Q: The target is a carrier domain-containing protein from Spirochaetota.

Target sequence: MANSDDLKKIIVDIVKDSDVTINTINDDTILIGEDGLFFDSIDVLELIVEIEKKYGIKIKDNHIINEKFNTFKSLDEFITENAKK

Starting nanobody, numbered sequentially: QVQLQESGGGLVQPGGSLRLSCAASGSDYVILFTGWYRQAPGKQREQVATIEDSGSTNYADSVKGRFTISRDNAKNTVYLQMNSLKPEDTAVYYCNALYLSDSDRYETSWGQGTQVTVSS

Structure prediction before any mutation:
Amino acid sequence: MANSDDLKKIIVDIVKDSDVTINTINDDTILIGEDGLFFDSIDVLELIVEIEKKYGIKIKDNHIINEKFNTFKSLDEFITENAKK
Amino acid sequence: QVQLQESGGGLVQPGGSLRLSCAASGSDYVILFTGWYRQAPGKQREQVATIEDSGSTNYADSVKGRFTISRDNAKNTVYLQMNSLKPEDTAVYYCNALYLSDSDRYETSWGQGTQVTVSS
Repeated sequence: MANSDDLKKIIVDIVKDSDVTINTINDDTILIGEDGLFFDSIDVLELIVEIEKKYGIKIKDNHIINEKFNTFKSLDEFITENAKK
Repeated sequence: QVQLQESGGGLVQPGGSLRLSCAASGSDYVILFTGWYRQAPGKQREQVATIEDSGSTNYADSVKGRFTISRDNAKNTVYLQMNSLKPEDTAVYYCNALYLSDSDRYETSWGQGTQVTVSS
């Protein structure tokens, strides 16, 4: 999906790790949670802000972060369902 | 705003233990993440450990097996139990919280820091 590549670019730009590229991120990649790419709270904040800005989504509940930002697949599906045109 | 107060720092010998506390106050907000960060002189601040609202925890590789982050919801306090301390653990330790503000924005707050010194 076109959103999928754009989302991967956002993640790569925030994490700033040479081992993390568009090609290393797949559906099962853990973003937030144990062993996730985002365990620095500042990077998590940056991810939330960029998602809200890029896709016109407003996240008003920590429950959404806990459930939808867990894996790349769950986040991509959440964005597809909620993004504004 | 969430206000954070650290305590428990001090001077300790190598191999010793300390327990840091981060008390949250002045807030009705639900905190998504609470974490401990540290900064040694001349170095970049680095994450040490975090605990999520869900209860999930993460640790920097350099402290895994030696440090334990925990939360007491009744006291609105997050703890960092630091065991087997080494001279390289010497730093100012900061508490940080990520929360959803009443302006519908995610924000962070920092404590003022507490010094941990591990002297040989």

A: All structures and binding effects here are computed predictions, not experimental findings.

Q: Binder L32 in CDR1 rests against target N62 and I65. Y106 in CDR3 meets target I48 and I59 and hydrogen-bonds to N62. Could L32F/Y106W cost the binder some grip?

A: No, the predicted grip stays about the same, so the start remains our template. F32 adds target I32 and N66, while W106 adds I65 and shifts its hydrogen bond to the I59 backbone. More contact need not mean better binding.

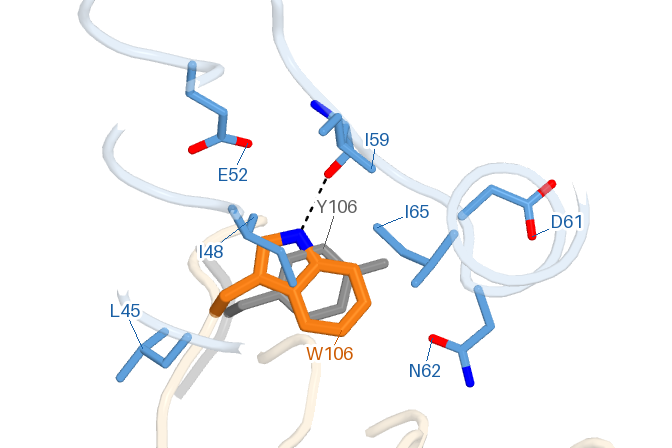
Y106W near target I48, I59, N62 and I65, with the old side chain gray, the new one orange and target residues blue. Dashes in these pictures mark polar contacts in a single prediction; some don't hold up in repeat predictions, and the text doesn't count them.

Q: Binder F33 in CDR1 lies against target I32 and V44. Would F33Y, with Y106F at the I48/N62 patch, tighten or loosen the grip?

A: Loosen it sharply, with no reliable binding pose predicted. Y33 may push a hydroxyl into a greasy spot, while F106 lacks one for hydrogen bonding.

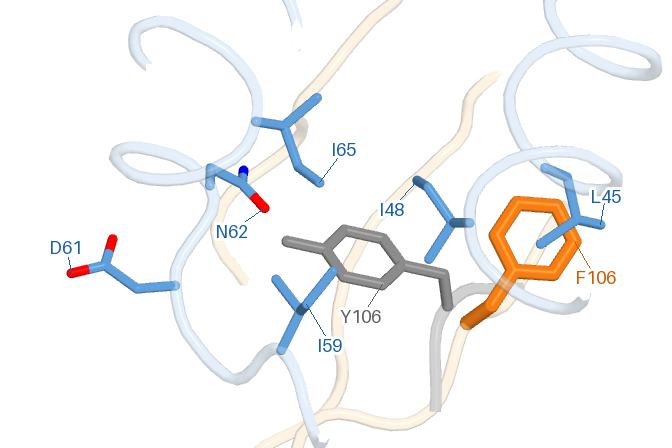
Y106F overlaid on the template's pose, near target I48, I59 and N62.

Q: Binder D53 in CDR2 hydrogen-bonds to target N66, near L32's contact with I65. Would the L32R/D53T variant hurt the grip?

A: Yes, predicted binding weakens greatly, and the pose becomes uncertain. Arginine's charge may suit I65 poorly, though threonine could also contribute.

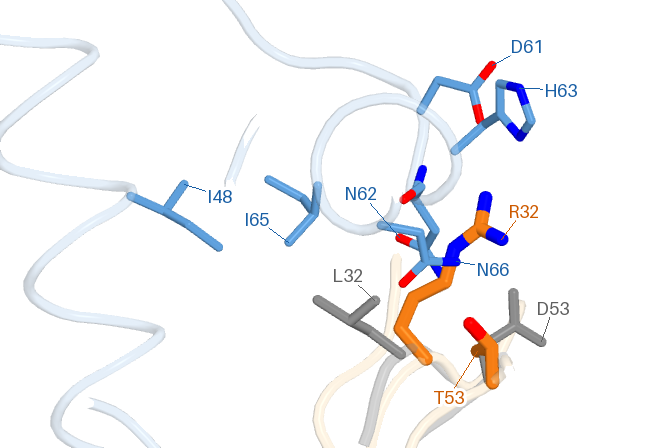
L32R/D53T overlaid on the template's pose, near target N62, I65 and N66.

Q: If we introduced F33M/Y106W, replacing the rings against target V44 and I48, should we expect improvement?

A: Yes, improvement is expected, and this becomes the template. M33 touches target S41 and V44, while W106 reaches I65 and bonds to the I59 backbone. Binder T50 and N96 gain hydrogen bonds to the target's F39 backbone and S41, respectively. Flexible methionine and the broader ring may fit better, but neither is tested alone.

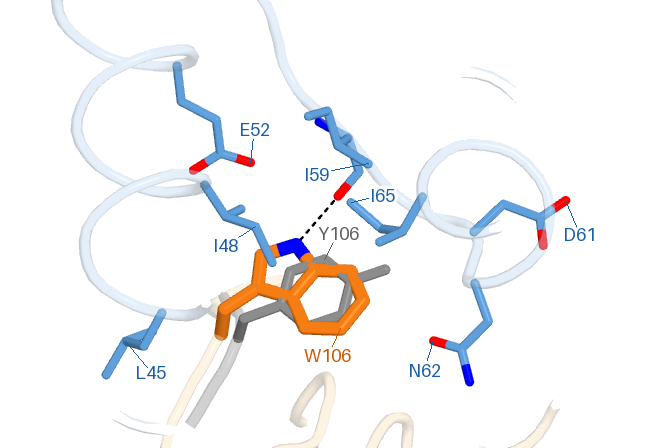
Y106W beside target I48, I59, N62 and I65.

Q: In CDR3, L98 covers target V44 and L45, and L100 leans on target K60. Could L98V/L100T cost some grip?

A: Yes, the modelled grip loosens drastically, leaving no dependable pose. These shorter side chains probably cannot reach the surfaces the leucines cover.

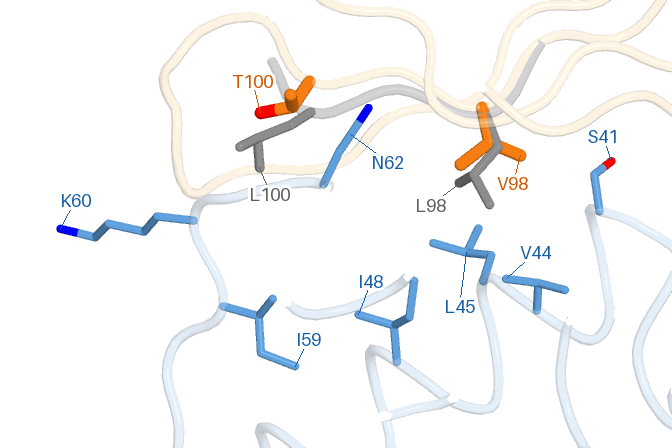
L98V/L100T overlaid on the template's pose, near target V44, L45 and K60.

Q: Binder D104 in CDR3 forms a salt bridge with target K60 and a backbone hydrogen bond to K58. Would D104M, with L32E beside target I65, tighten or loosen the grip?

A: Loosen it greatly, with no convincing complex predicted. Methionine cannot form the salt bridge, and glutamate brings charge to a nonpolar contact. Either could be responsible.

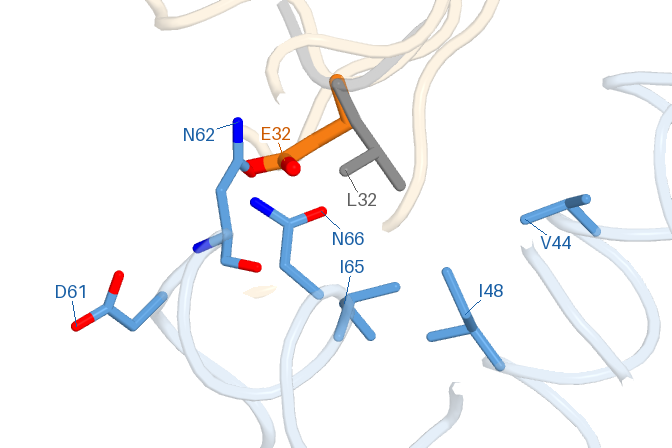
L32E overlaid on the template's pose, near target N62 and I65.

Q: In CDR2, S56 grazes target E34, while N58 bonds to the target's G33 and D35 backbone and touches E34 and F39. Would S56Y/N58T hurt the grip?

A: Yes, it would weaken predicted binding. Y56 finds no lasting partner, and T58 touches the loop without those hydrogen bonds, perhaps because it is shorter. A new salt bridge between binder K64 and target E34 does not compensate.

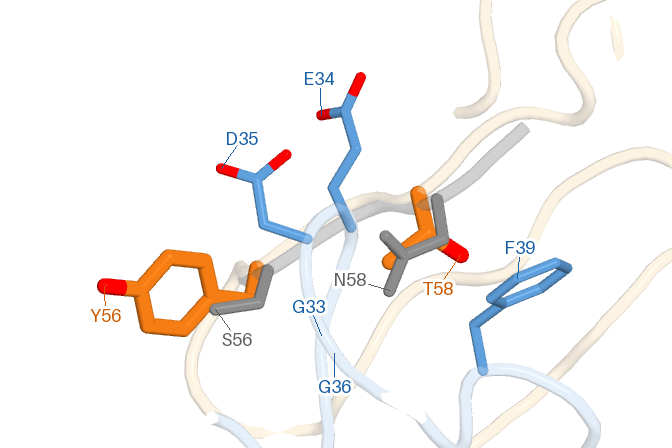
S56Y/N58T beside target G33, E34, D35 and F39.

Q: Binder N96 in CDR3 hydrogen-bonds to target S41, and S56 only skims E34. If we introduced S56Q/N96Y, should we expect improvement?

A: No, expect a steep decline, with no trustworthy pose. Tyrosine may be too bulky beside S41, although glutamine's share is unknown.

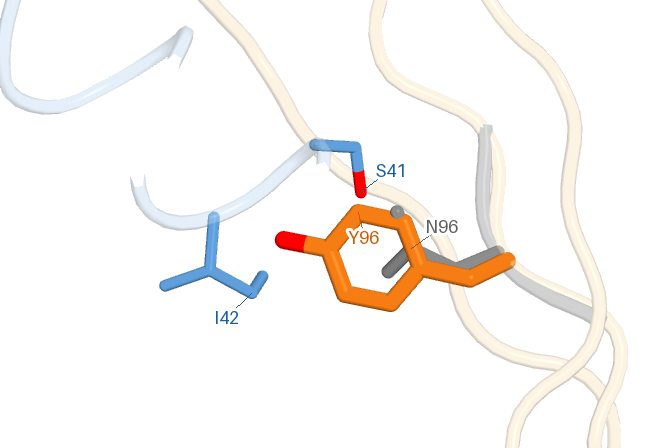
N96Y overlaid on the template's pose, near target S41 and I42.

Q: Could L32P/S56L, changing the contact with target N62 and I65 and the slight one with E34, cost some grip?

A: Yes, the predicted grip loosens. P32 scarcely reaches its partners, L56 only brushes target N70, and binder I31 loses its backbone bond to N62. Proline may distort CDR1.

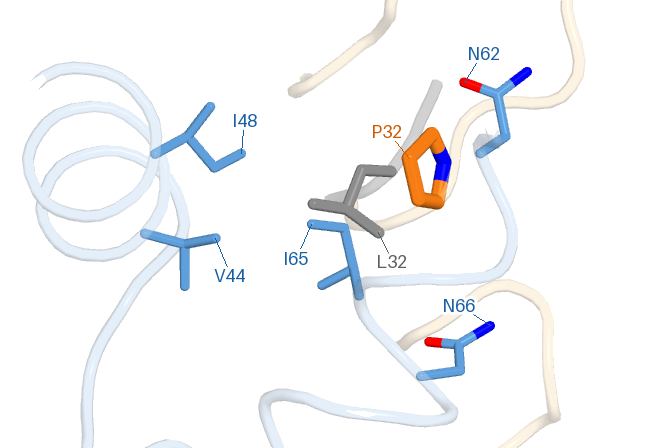
L32P beside target N62 and I65.

Q: In CDR2, T50 bonds to the target's F39 backbone, and D53 to target N62 and N66. Would T50K/D53S tighten or loosen the grip?

A: Tighten it, by prediction, giving a new template. K50 bonds to the backbone of target F38 and F39 and lies against F39, while S53 keeps the N66 bond. Binder Q47 gains bonds to target S41, though other hydrogen bonds disappear. Lysine's reach or the less negative charge near this acidic target may help.

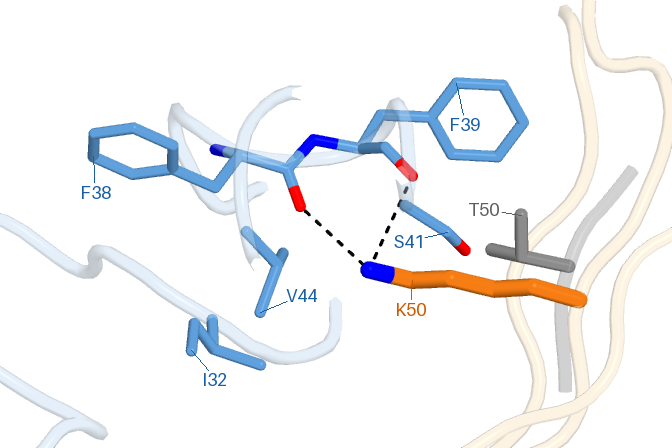
T50K beside target F38, F39 and S41.

Q: Binder T34 in CDR1 has no stable target contact, and E52 in CDR2 grazes target I32 and G33. Would T34S/E52I hurt the grip?

A: Yes, computed binding weakens. S34 remains out of contact, and I52 only skims target I32 and N66. Binder Q47 loses a bond to target S41, but others form, so the contacts leave the decline unexplained.

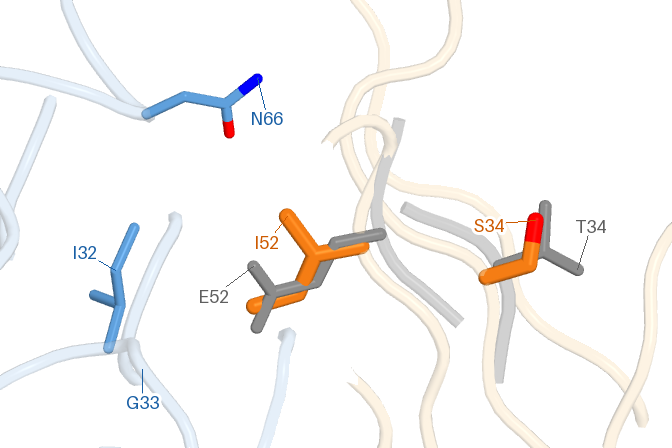
T34S/E52I with target I32, G33 and N66.

Q: Binder K50 holds the target's F38–F39 backbone, and L98 covers V44 and L45. If we introduced K50P/L98A, should we expect improvement?

A: No, expect a large decline and no credible pose. Proline cannot donate those hydrogen bonds and may disturb its strand, while alanine probably leaves a hydrophobic gap.

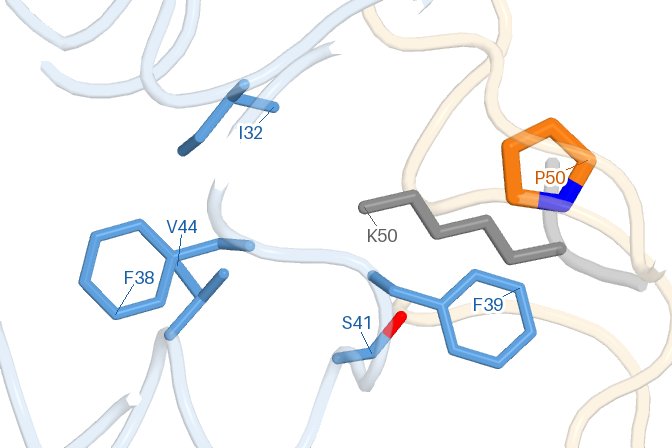
K50P overlaid on the template's pose, near target F38 and F39.

Q: Binder Y59 in CDR2 brushes target F39, and E107 in CDR3 brushes L45. Could Y59N/E107R cost some grip?

A: No, the predicted grip stays much as before, and the template stands. Both new residues remain peripheral, which probably explains why even a charge reversal is tolerated.

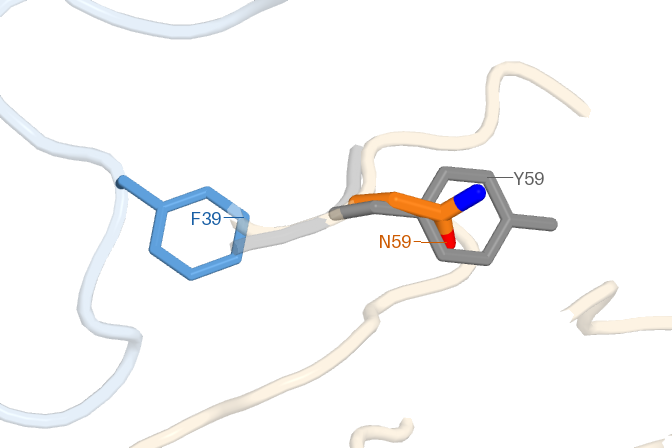
Y59N beside target F39.

Q: Binder L32 meets target N62 and I65, and M33 meets S41 and V44. Would L32M/M33F tighten or loosen the grip?

A: Loosen it, the predictions say. M32 adds target N66 and F33 adds I32, but binder I31 loses its bond to N62, and T108 slips off target L45. This fits a preference for methionine at 33 without isolating it.

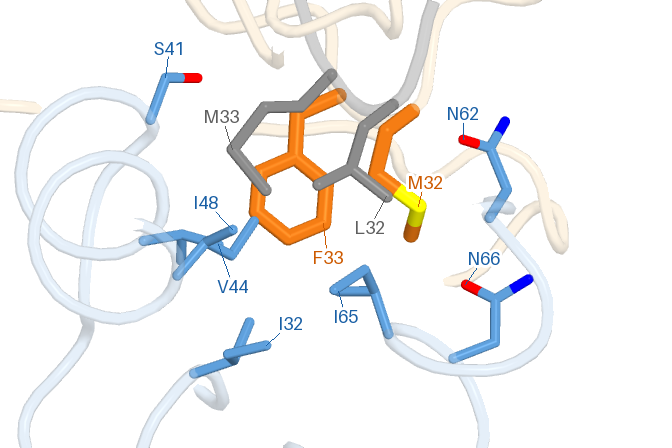
L32M/M33F beside target I32, V44, N62 and I65.

Q: Binder S54 in CDR2 lightly touches target N66, as E107 does L45. Would S54F/E107F hurt the grip?

A: Yes, predicted binding falls sharply, without a settled pose. The rings may crowd the interface edges, but such faint original contacts explain little.

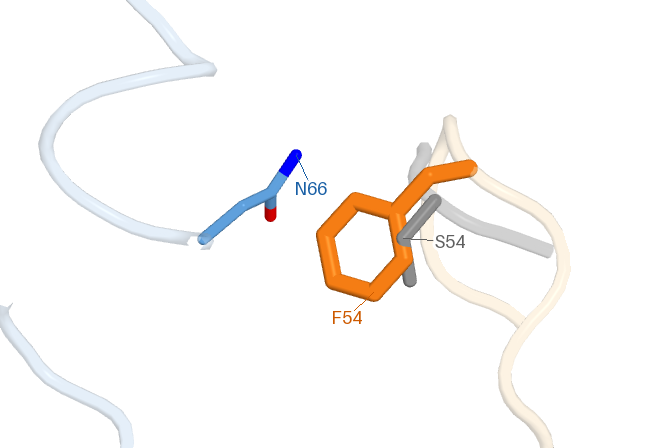
S54F overlaid on the template's pose, near target N66.

Q: Binder M33 sits against target S41 and V44, with E52 skimming I32 and G33. If we introduced M33H/E52Y, should we expect improvement?

A: No, expect a large decline. H33 hydrogen-bonds to target S41 but leaves V44, Y52 rests on G33, and binder T108 loses target I42. A polar bond may be a poor trade for nonpolar contact here.

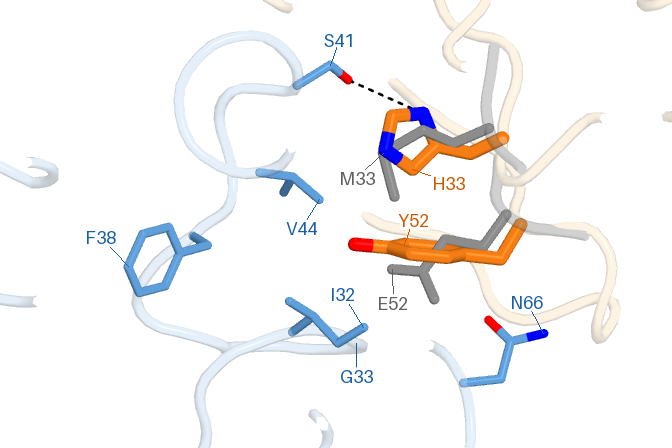
M33H/E52Y beside target G33, S41 and V44.

Q: Could K50T/E52M, replacing the residues bonded to the target's F38–F39 backbone and grazing I32, cost some grip?

A: No, the modelled grip is about unchanged, so the template stays. T50 makes no steady contact, but M52 settles against target I32 and binder Q47 bonds to the F38 backbone. These may compensate, suggesting lysine is not essential.

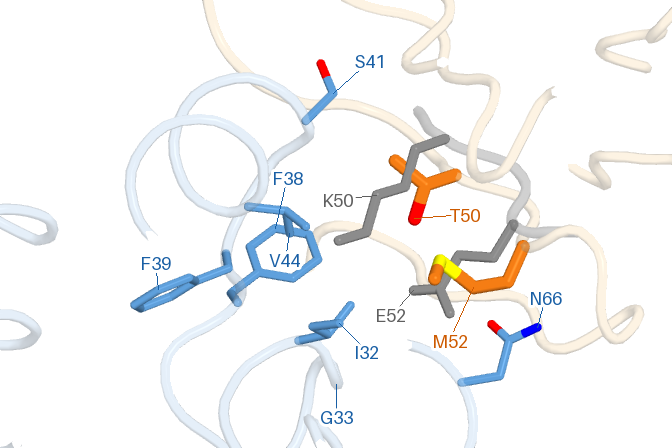
K50T/E52M with target I32, F38 and F39.

Q: Binder L98 covers target V44 and L45, and E107 skirts L45. Would L98S/E107D tighten or loosen the grip?

A: Loosen it severely, with no reliable pose predicted. Small, polar serine probably leaves that greasy patch uncovered. Every round that shrinks L98 fares similarly, though always alongside another substitution.

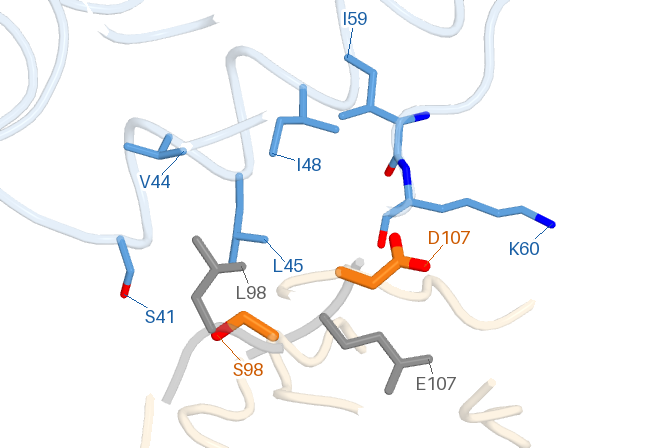
L98S/E107D overlaid on the template's pose, near target V44 and L45.

Q: Which design comes out best?

A: The one carrying F33M/T50K/D53S/Y106W, predicted to bind far better than the start, with a confidently modelled interface.

Final sequence: QVQLQESGGGLVQPGGSLRLSCAASGSDYVILMTGWYRQAPGKQREQVAKIESSGSTNYADSVKGRFTISRDNAKNTVYLQMNSLKPEDTAVYYCNALYLSDSDRWETSWGQGTQVTVSS

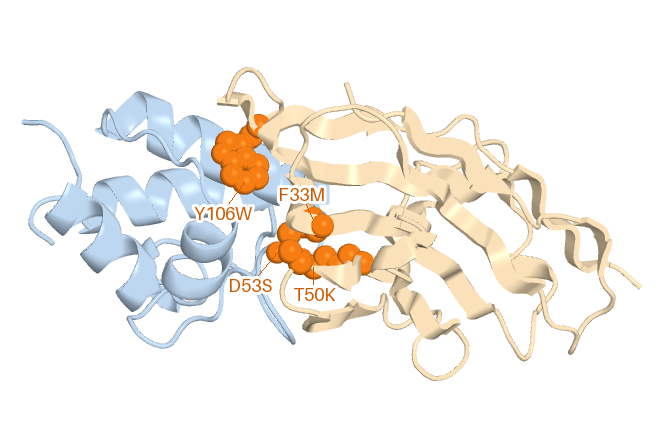
The final complex, with the target pale blue, the binder pale orange and side chains differing from the start as orange spheres.

Q: What does this target want from a binder?

A: The predictions favor nonpolar cover for its helices: leucine at binder 98 over V44 and L45, methionine at 33 against V44, leucine or possibly phenylalanine at 32 against I65, and tryptophan at 106 across I48, I59 and I65. Binder T108 and W110 cover target I42.

Polar partners complete the favored interface. Binder Y37, Q47 and K50 hydrogen-bond along target F38 to S41, with N58 against F39. Binder S53 bonds to target N66, and D104 pairs with target K60, which L100 also touches.

The predictions argue against shrinking L98, charge or proline at 32, polar rings at 33, proline at 50, and bulky rings at 54 or 96. Because the substitutions come in pairs, each preference remains an inference.